# Editing an antibody Fv against LptC

The target was the LPS export ABC transporter periplasmic protein LptC from a Saprospiraceae bacterium.

Target sequence: MLTLLVGLVSCQKEELRSGLSFEEIHLPDIQARKGQLSDENILATDSTGLVLEICEILLYRTNSGRYGKMKILSIDPADNYRLTVQAVTYQNDGTIFSEAESLEIRGTYTGDLDSMLESGPQNDFHWRRENETETSLDPRGSAVFAHY

Starting heavy chain (HC) and light chain (LC), each numbered sequentially: VH: EVQLQESGPSLVKPSQTLSLTCSVTGDSISSGKWSWIRKFPGNKLEYMGYISSSGKTNYHPSLKSRISITRDTSKNQHYLQLSSVTTEDTATYYCANTTDFYWGEGTLVTVSA VL: DIVLTQSPATLSVTPGDSVSLSCRASQSVGDVLHWYQQKSHESPRLLIKYATTLASGIPSRFSGSGSGTDFTLSINSVETEDFGMYFCQQDAVYPGTFGGGTKLEIK

Computed backbone of the complex, before any changes:
Amino acid sequence: MLTLLVGLVSCQKEELRSGLSFEEIHLPDIQARKGQLSDENILATDSTGLVLEICEILLYRTNSGRYGKMKILSIDPADNYRLTVQAVTYQNDGTIFSEAESLEIRGTYTGDLDSMLESGPQNDFHWRRENETETSLDPRGSAVFAHY
Amino acid sequence: EVQLQESGPSLVKPSQTLSLTCSVTGDSISSGKWSWIRKFPGNKLEYMGYISSSGKTNYHPSLKSRISITRDTSKNQHYLQLSSVTTEDTATYYCANTTDFYWGEGTLVTVSA
Amino acid sequence: DIVLTQSPATLSVTPGDSVSLSCRASQSVGDVLHWYQQKSHESPRLLIKYATTLASGIPSRFSGSGSGTDFTLSINSVETEDFGMYFCQQDAVYPGTFGGGTKLEIK
């Protein structure tokens, strides 16, 4: 049973949604959607389970003004909703500024998408607990996010 | 420079509705989370709730039946209404944006007959 | 709601002393713990954000440490302007909550 690679199985569904796969999305595609970026919280879990699906893609602009993309690899309710993402942040010329194949953010901690660190120098989001079952991505500073 | 200023009555009678205005200059309330916090006698602080950039609200569960936070983006103001007040609602009320760390000067509201 | 317990309730010190203020959370708040100073009749003044990051314009004699449940605000060589109330705030789990405060006063 090949479902043991949850990220891999879930990411194959990514091609059945709208638009481009994670690998196909580049800076121009992100900038075309810049009007959808907001600082509104993105609900990730609720009492029914995951709301933000595995392999779902979020677009963002960091506190430093760099555009990027992240793919949800896992959210683990048994480990205080630990988040794992793949992420790529672009420079303004479309080259990669930074990237991570696996960035882990513990529940209640913050993430920096320029440095690709948990609790980095300038965190772009907080992995926030809203209550016992609800967790959200909470943009911080001037950072903004949107669903792809 | 971002400034927040509370305004409204300093004295409210029990059972009435407390209504406060927060006027914001130096930043637009169309982005960020704009909140109300109150400080009781004895220095206890309570986060009352917020209104988000899209106009969604989120209230402290203990206040949910009595609180309303609204806004007028054309005036760059947000508002607190707290209904059915009692003397236990006597506090200094702050408007704030605690994720960007902006605080108003605070306004004391006394609830007494 | 997450309870933040600050200790001690009061610190009486002489200018020049170094002090540490404690904030303990009833459950993990990660690194989303902020420290404020509030003097009489003033709004809160941010000192430390995200447990350890010194806020803009705050003197380097202030520092923060800790993560999870145990946090400390340190003041090296207290100055006369430092007397007042200090409180911590968590914003990791909604609703955000505040500690009961530590009063720093002149001995």

All structures and outcomes here came from prediction rather than measurement, so real binding may differ.

## Mutant 1

The edits were S to K at HC position 54 and G to Y at LC position 30. HC S54, in CDR-H2, hydrogen-bonded to target E40 through both side chain and backbone. LC G30, in CDR-L1, made a backbone hydrogen bond to target T108.

The pair was expected to lower affinity sharply. The complex could not be modelled reliably, so no new contacts could be read. One or both larger side chains may have crowded the interface. The starting Fv remained the working design.

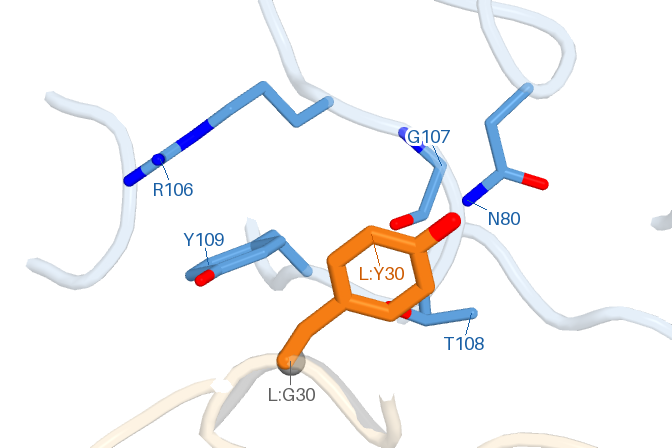
G to Y at LC position 30, laid onto the earlier design's pose, with the old residue gray, the new one orange, and target N80, R106, G107, T108 and Y109 blue. Here and below, any dashes link polar atoms that lie close in one sampled model; the text goes by what most predictions agree on, which may be fewer bonds.

## Mutant 2

The edit was S to A at HC position 31, a CDR-H1 residue that only grazed target D39.

With the binder taking on this edit, its predicted engagement was preserved. Alanine grazed target D39 too, suggesting that the serine hydroxyl contributed little. The edit was not kept.

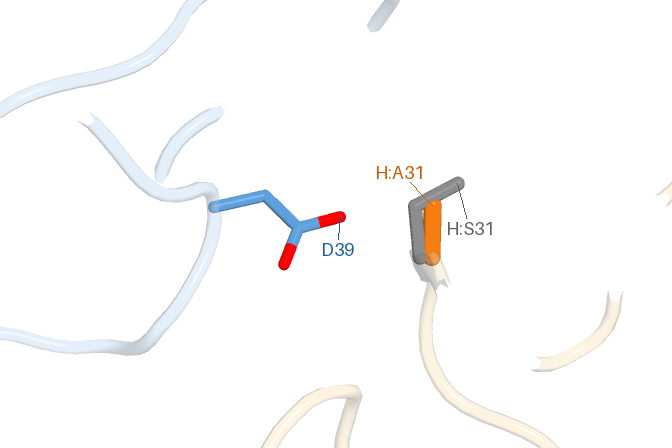
S to A at HC position 31, with target D39.

## Mutant 3

The edits were S to K at HC position 31, S to G at HC position 54, and Y to F at LC position 94. HC S31 brushed target D39, and HC S54 hydrogen-bonded to target E40. LC Y94, in CDR-L3, lay against target R128 and E130 and shared a backbone hydrogen bond with target R129.

Once these edits were made, predicted recognition improved. HC K31 still only brushed target D39, HC G54 kept just the backbone bond to target E40, and LC F94 touched target R128 lightly. The contacts did not explain the gain, and no single edit could be credited. All three entered the working design.

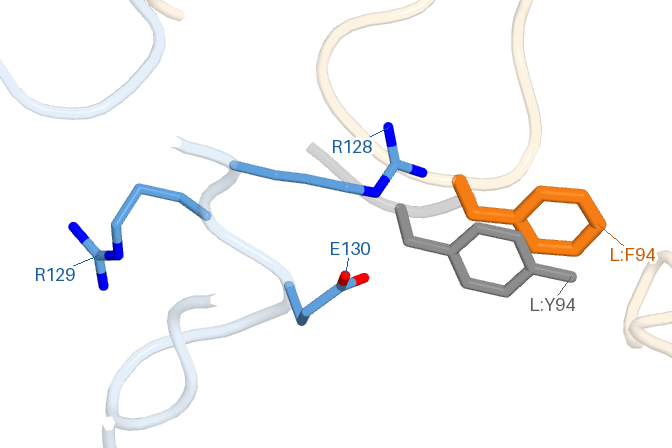
Y to F at LC position 94, with target R128, R129 and E130.

## Mutant 4

The edits were D to H at HC position 100, S to Y at LC position 28, and G to H at LC position 30. HC D100, in CDR-H3, grazed target G141. LC S28 grazed target T108 and Y109, while LC G30 had its backbone bond to target T108.

With these edits, predicted affinity fell steeply. HC H100 still grazed target G141. Both new LC rings rested on target Y109, with LC Y28 hydrogen-bonding to it and LC H30 to target S119. However, the bond to target T108 disappeared, and LC D31 lost its packing with target Y109 and its hydrogen bonds to target T110. The rings probably displaced a well-seated loop, and the mutant was dropped.

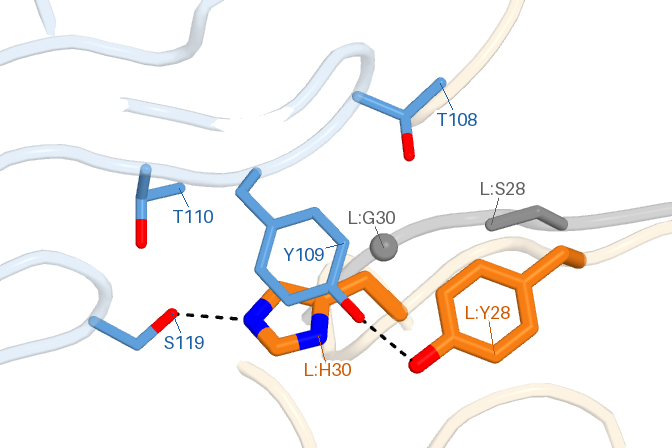
G to H at LC position 30 and S to Y at LC position 28, with target T108, Y109, T110 and S119.

## Mutant 5

The edits were D to S at HC position 100, which skimmed target G141, and G to N at LC position 30, whose backbone bonded to target T108.

The prediction for this pair was much weaker binding, and no dependable arrangement of the complex emerged. Replacing LC G30 was the likelier cause, since it had now featured in every large loss, though never alone. The working design stood.

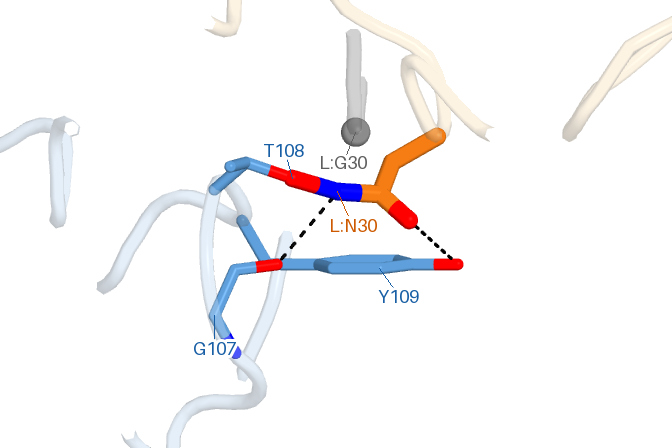
G to N at LC position 30, with target G107, T108 and Y109.

## Mutant 6

The edits were G to Y at HC position 54, V to W at LC position 32, and V to T at LC position 93. HC G54 made a backbone bond to target E40, LC V32 sat against target H126, and LC V93 lightly touched target R128 and R129.

Introducing them was predicted to lower binding greatly. The binder's placement became uncertain. Tyrosine or tryptophan may have been too bulky where a small residue already met the target, but the effects could not be separated. None was kept.

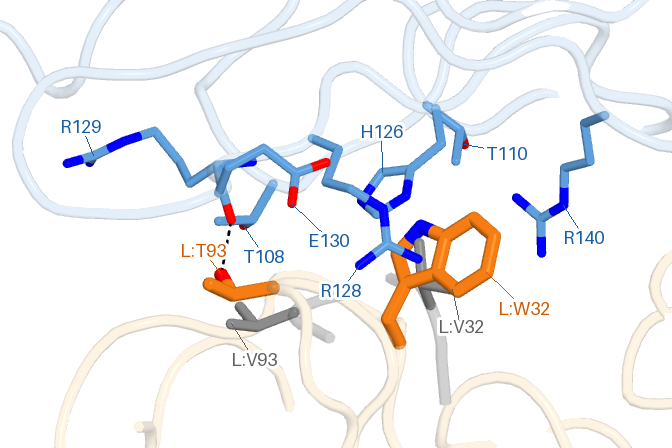
V to W at LC position 32 and V to T at LC position 93, with target T108, T110, H126, R128, R129, E130 and R140.

## Mutant 7

The edit was A to G at LC position 92, in CDR-L3, where the alanine's backbone hydrogen-bonded to target R128.

This edit was expected to raise affinity. The glycine's backbone bonded to target H126 instead, and LC F94 now packed against target R128. Removing the methyl group probably gave the loop room or flexibility to settle against this target strand. The edit joined the working design.

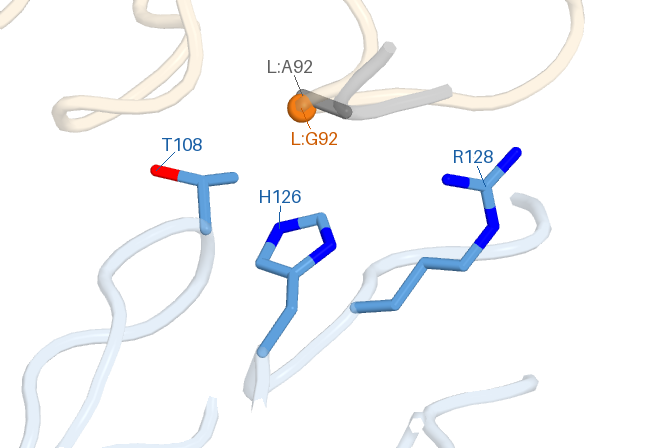
A to G at LC position 92, with target T108, H126 and R128.

## Mutant 8

The edits were G to P at HC position 55, D to K at LC position 91, and V to G at LC position 93. HC G55 grazed target E40, and LC V93 grazed target T108 and R129. LC D91 formed salt bridges with target R128 and R140 and a backbone bond to R128, although it also lay near the acidic target D138.

When the binder took these on, its predicted engagement was severely impaired. HC P55 and LC G93 made only faint contacts. LC K91 lost the bridges and the backbone bond, and set a positive charge beside target R140. HC T99 gained packing with target G141, but LC F94 lost a backbone bond to target R129. Charge reversal between two arginines was the most plausible cause, and the mutant was discarded.

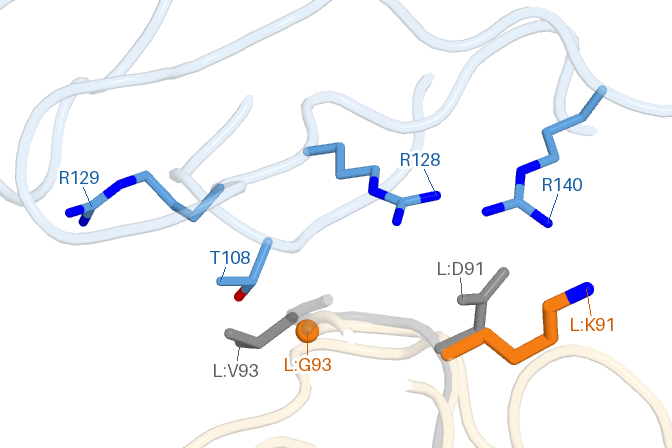
D to K at LC position 91 and V to G at LC position 93, with target T108, R128, R129 and R140.

## Mutant 9

The edits were D to E at LC position 91 and G to A at LC position 92. LC D91 bridged target R128 and R140, and LC G92 made a backbone bond to target H126.

With both made, predicted recognition deteriorated. LC E91 kept the backbone bond to target R128 but formed a salt bridge only with target R140. LC A92 leaned on target T108 and bonded to the backbone of target R129. The longer acid may have fitted the arginine pair less well, but undoing the favorable glycine could also explain the loss. Neither edit was kept.

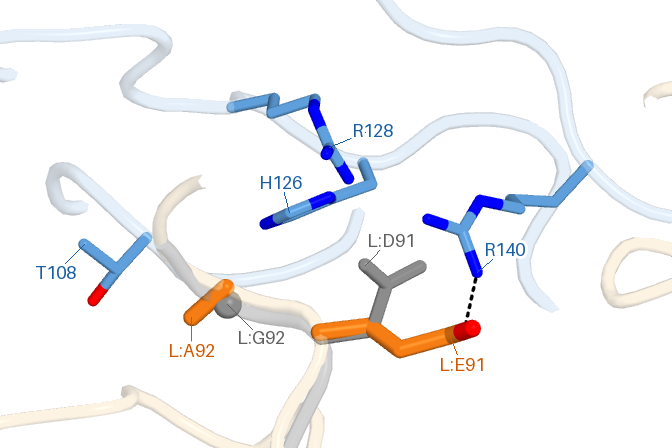
D to E at LC position 91 and G to A at LC position 92, with target T108, H126, R128 and R140.

## Mutant 10

The edit was D to N at HC position 100, which had no consistent contact with the target in the working design.

With this edit, predicted affinity stayed about where it was. The asparagine just reached target G141 and S142, so charge at this peripheral position seemed to matter little. The working design was unchanged.

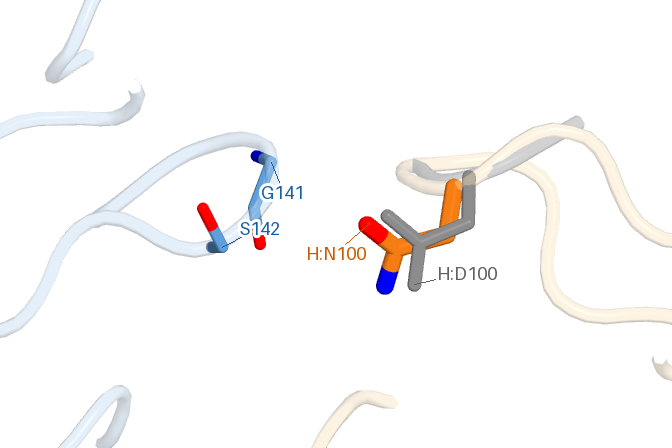
D to N at HC position 100, with target G141 and S142.

## Mutant 11

The edits were N to R at HC position 58 and D to N at HC position 100. HC N58, in CDR-H2, grazed target E130, while HC D100 made no lasting contact.

The prediction for this pair was stronger binding. HC R58 formed a salt bridge with target E130, and HC N100 skimmed target G141 and S142. Because the edit at HC position 100 had been neutral alone, the long, basic arginine probably supplied the gain. Its bridge apparently outweighed both its closeness to the positive target R128 and LC F94's loss of packing with R128 and of a backbone bond to target R129. Both edits entered the working design.

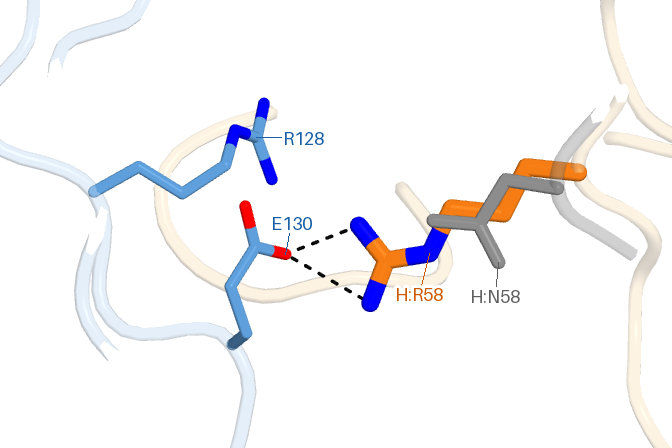
N to R at HC position 58, with target R128 and E130.

## Mutant 12

The edits, all in the LC, were Q to D at position 27, G to Y at position 92, and F to Y at position 94. LC Q27 had no regular contact with the target. LC G92 lightly touched target T108, H126, R128 and R129, and LC F94 brushed target R128, R129 and E130.

Introducing them was predicted to lower binding steeply, and no trustworthy complex was obtained. LC Y92 was the main suspect, since even alanine had fared worse than glycine there, while LC Y94 had been accommodated in the starting Fv. All three edits were dropped.

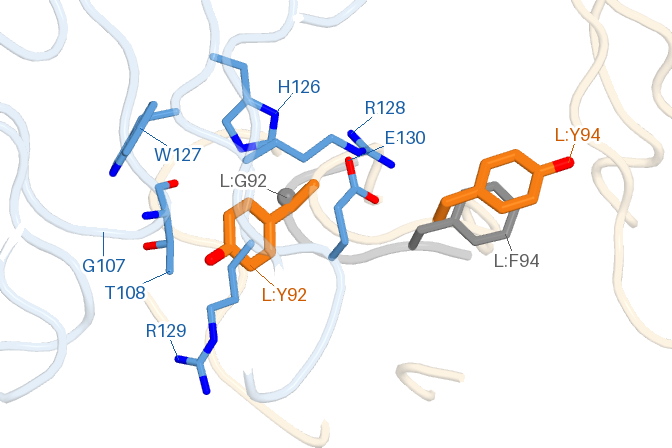
G to Y at LC position 92 and F to Y at LC position 94, with target G107, T108, H126, W127, R128, R129 and E130.

## Mutant 13

The edits, all in the HC, were G to S at position 32, Y to G at position 50, and T to V at position 99. HC G32 made a backbone bond to target D39, HC Y50 had no stable contact, and HC T99 rested against target R140.

These edits were expected to lower affinity. HC V99 kept the packing and HC G50 remained out of contact. HC S32 lost the bond to target D39, although HC K33 gained one to that residue's backbone. Serine may have shifted CDR-H1, or removing the tyrosine may have left the neighboring loops less supported. The working design stood.

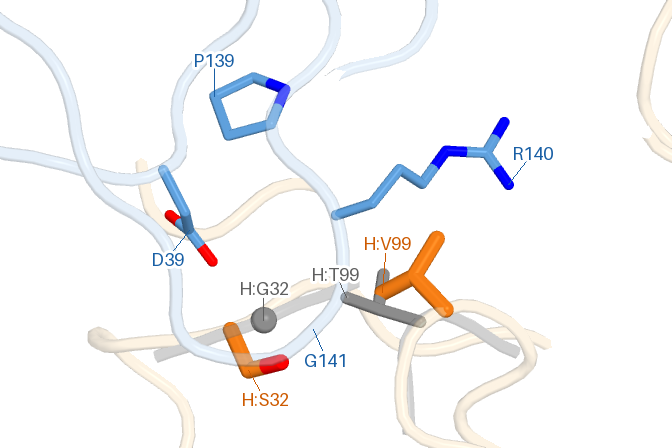
T to V at HC position 99 and G to S at HC position 32, with target D39, P139, R140 and G141.

## Mutant 14

The edits were S to N at HC position 52 and F to N at LC position 94. HC S52 hydrogen-bonded to target E40, and LC F94 brushed target R128, R129 and E130.

When the binder took on this pair, its predicted engagement was badly impaired. HC N52 lost the hydrogen bond, while LC N94 bonded to target R128 and lay against target E130. Target R140 now packed with LC Y50 instead of HC T99 and sat near the positive HC K33. Losing the serine's bond or the aromatic ring may have unsettled the interface. Neither edit was kept.

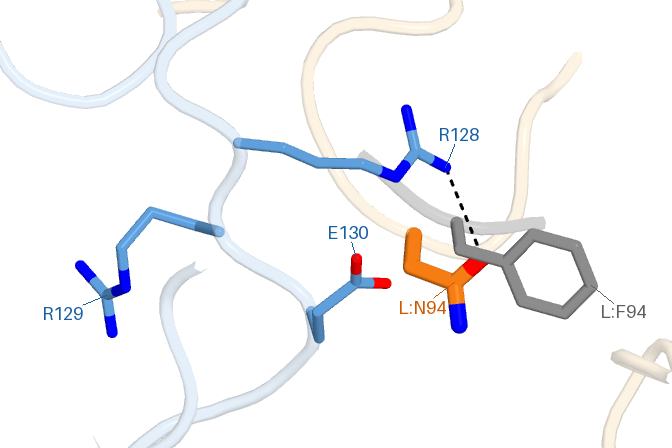
F to N at LC position 94, with target R128, R129 and E130.

## Mutant 15

The edit was Y to K at HC position 50, a CDR-H2 residue with no persistent target contact.

After it was made, predicted recognition continued essentially unaltered. The lysine came near the similarly charged target R128, while HC K33 gained a bond to the backbone of target D39. These effects may have been small or may have cancelled. The edit was not carried forward.

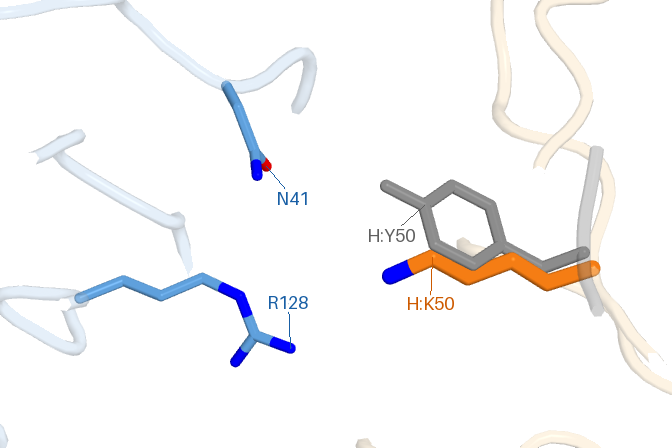
Y to K at HC position 50, with target N41 and R128.

## Mutant 16

The edits were G to S at HC position 55, Y to V at LC position 50, and G to N at LC position 92. HC G55 grazed target E40. LC Y50, in CDR-L2, lay against target T110 and hydrogen-bonded to target R140. LC G92 lightly touched target T108, H126, R128 and R129.

With these edits, predicted affinity fell a long way. HC S55 still grazed target E40. LC V50 packed against target T110 and N123 but could not bond to R140, and LC T53 gained packing with target P121. LC N92 pressed against target T108 and H126 and bonded to H126 and R128. The added contacts evidently did not compensate, perhaps for the missing tyrosine hydroxyl or for crowding in CDR-L3. The mutant was dropped.

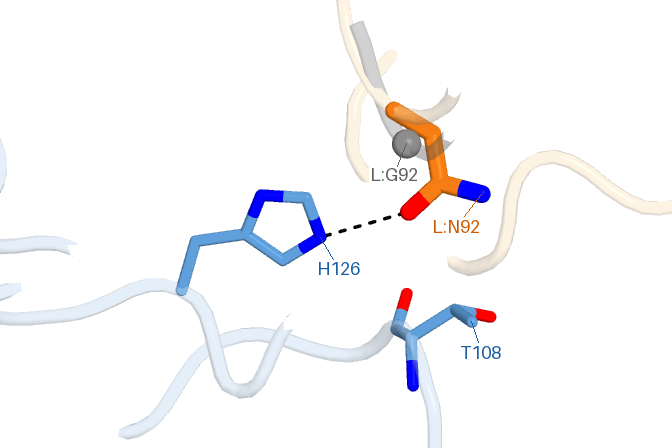
G to N at LC position 92, with target T108 and H126.

## Mutant 17

The edit was G to Q at LC position 30, where the glycine's backbone bonded to target T108.

The prediction for this edit was far weaker binding. Glutamine lay against target T108 and Y109 and hydrogen-bonded to Y109, but the backbone bond vanished. LC D31 also lost its bond to the backbone of target T110 and its packing with target S119. This lone edit suggested that a side chain here disturbed the seating of CDR-L1, consistent with the mutants carrying tyrosine, histidine or asparagine. It was not kept.

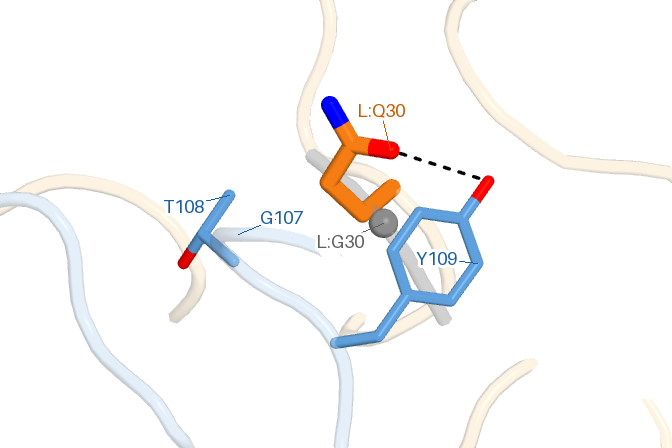
G to Q at LC position 30, with target G107, T108 and Y109.

## What the predictions favored

Mutant 11 was the best design overall, with a confidently modelled interface and far better predicted binding than the start. It carried HC K31, G54, R58 and N100, and LC G92 and F94.

Final sequences: VH: EVQLQESGPSLVKPSQTLSLTCSVTGDSISKGKWSWIRKFPGNKLEYMGYISSGGKTRYHPSLKSRISITRDTSKNQHYLQLSSVTTEDTATYYCANTTNFYWGEGTLVTVSA VL: DIVLTQSPATLSVTPGDSVSLSCRASQSVGDVLHWYQQKSHESPRLLIKYATTLASGIPSRFSGSGSGTDFTLSINSVETEDFGMYFCQQDGVFPGTFGGGTKLEIK

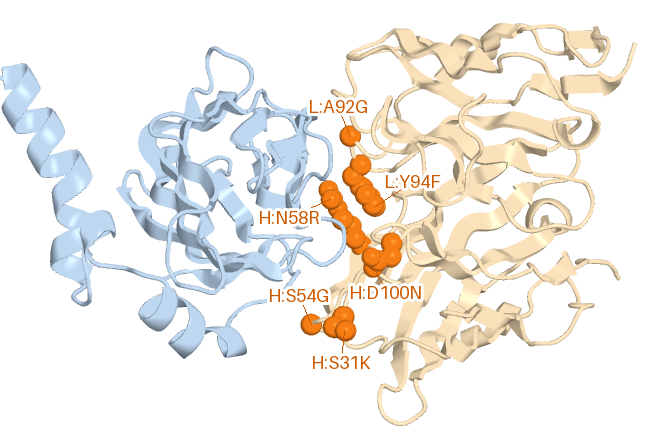
The whole final complex, with the target pale blue, the binder pale orange, and side chains that differ from the start as orange spheres.

The predictions favored matching charges at the heart of the interface. An aspartate at LC position 91 bridged target R128 and R140, with LC Y50 and HC T99 also holding R140. Basic residues met the target's acids, HC K33 at D138 and HC R58 at E130.

They also favored small residues where loops met the target closely. Glycine at LC position 30 bonded to target T108 and appeared to let LC D31 engage target Y109, T110 and S119. Glycine was preferred at LC position 92, and LC V32 rested on target H126. On the HC, G32 and S53 hydrogen-bonded to target D39, and S52 and G54 to target E40. HC positions 31, 50 and 100 tolerated the single edits tried.

The clearest thing to avoid was replacing LC G30. Enlarging LC position 92, reversing the charge at LC position 91, adding bulk at HC position 54 or LC position 32, and removing the hydrogen bonds of HC S52 or LC Y50 also accompanied predicted losses, though these were tested alongside other edits. New contacts generally did not pay when they cost the existing hydrogen bonds.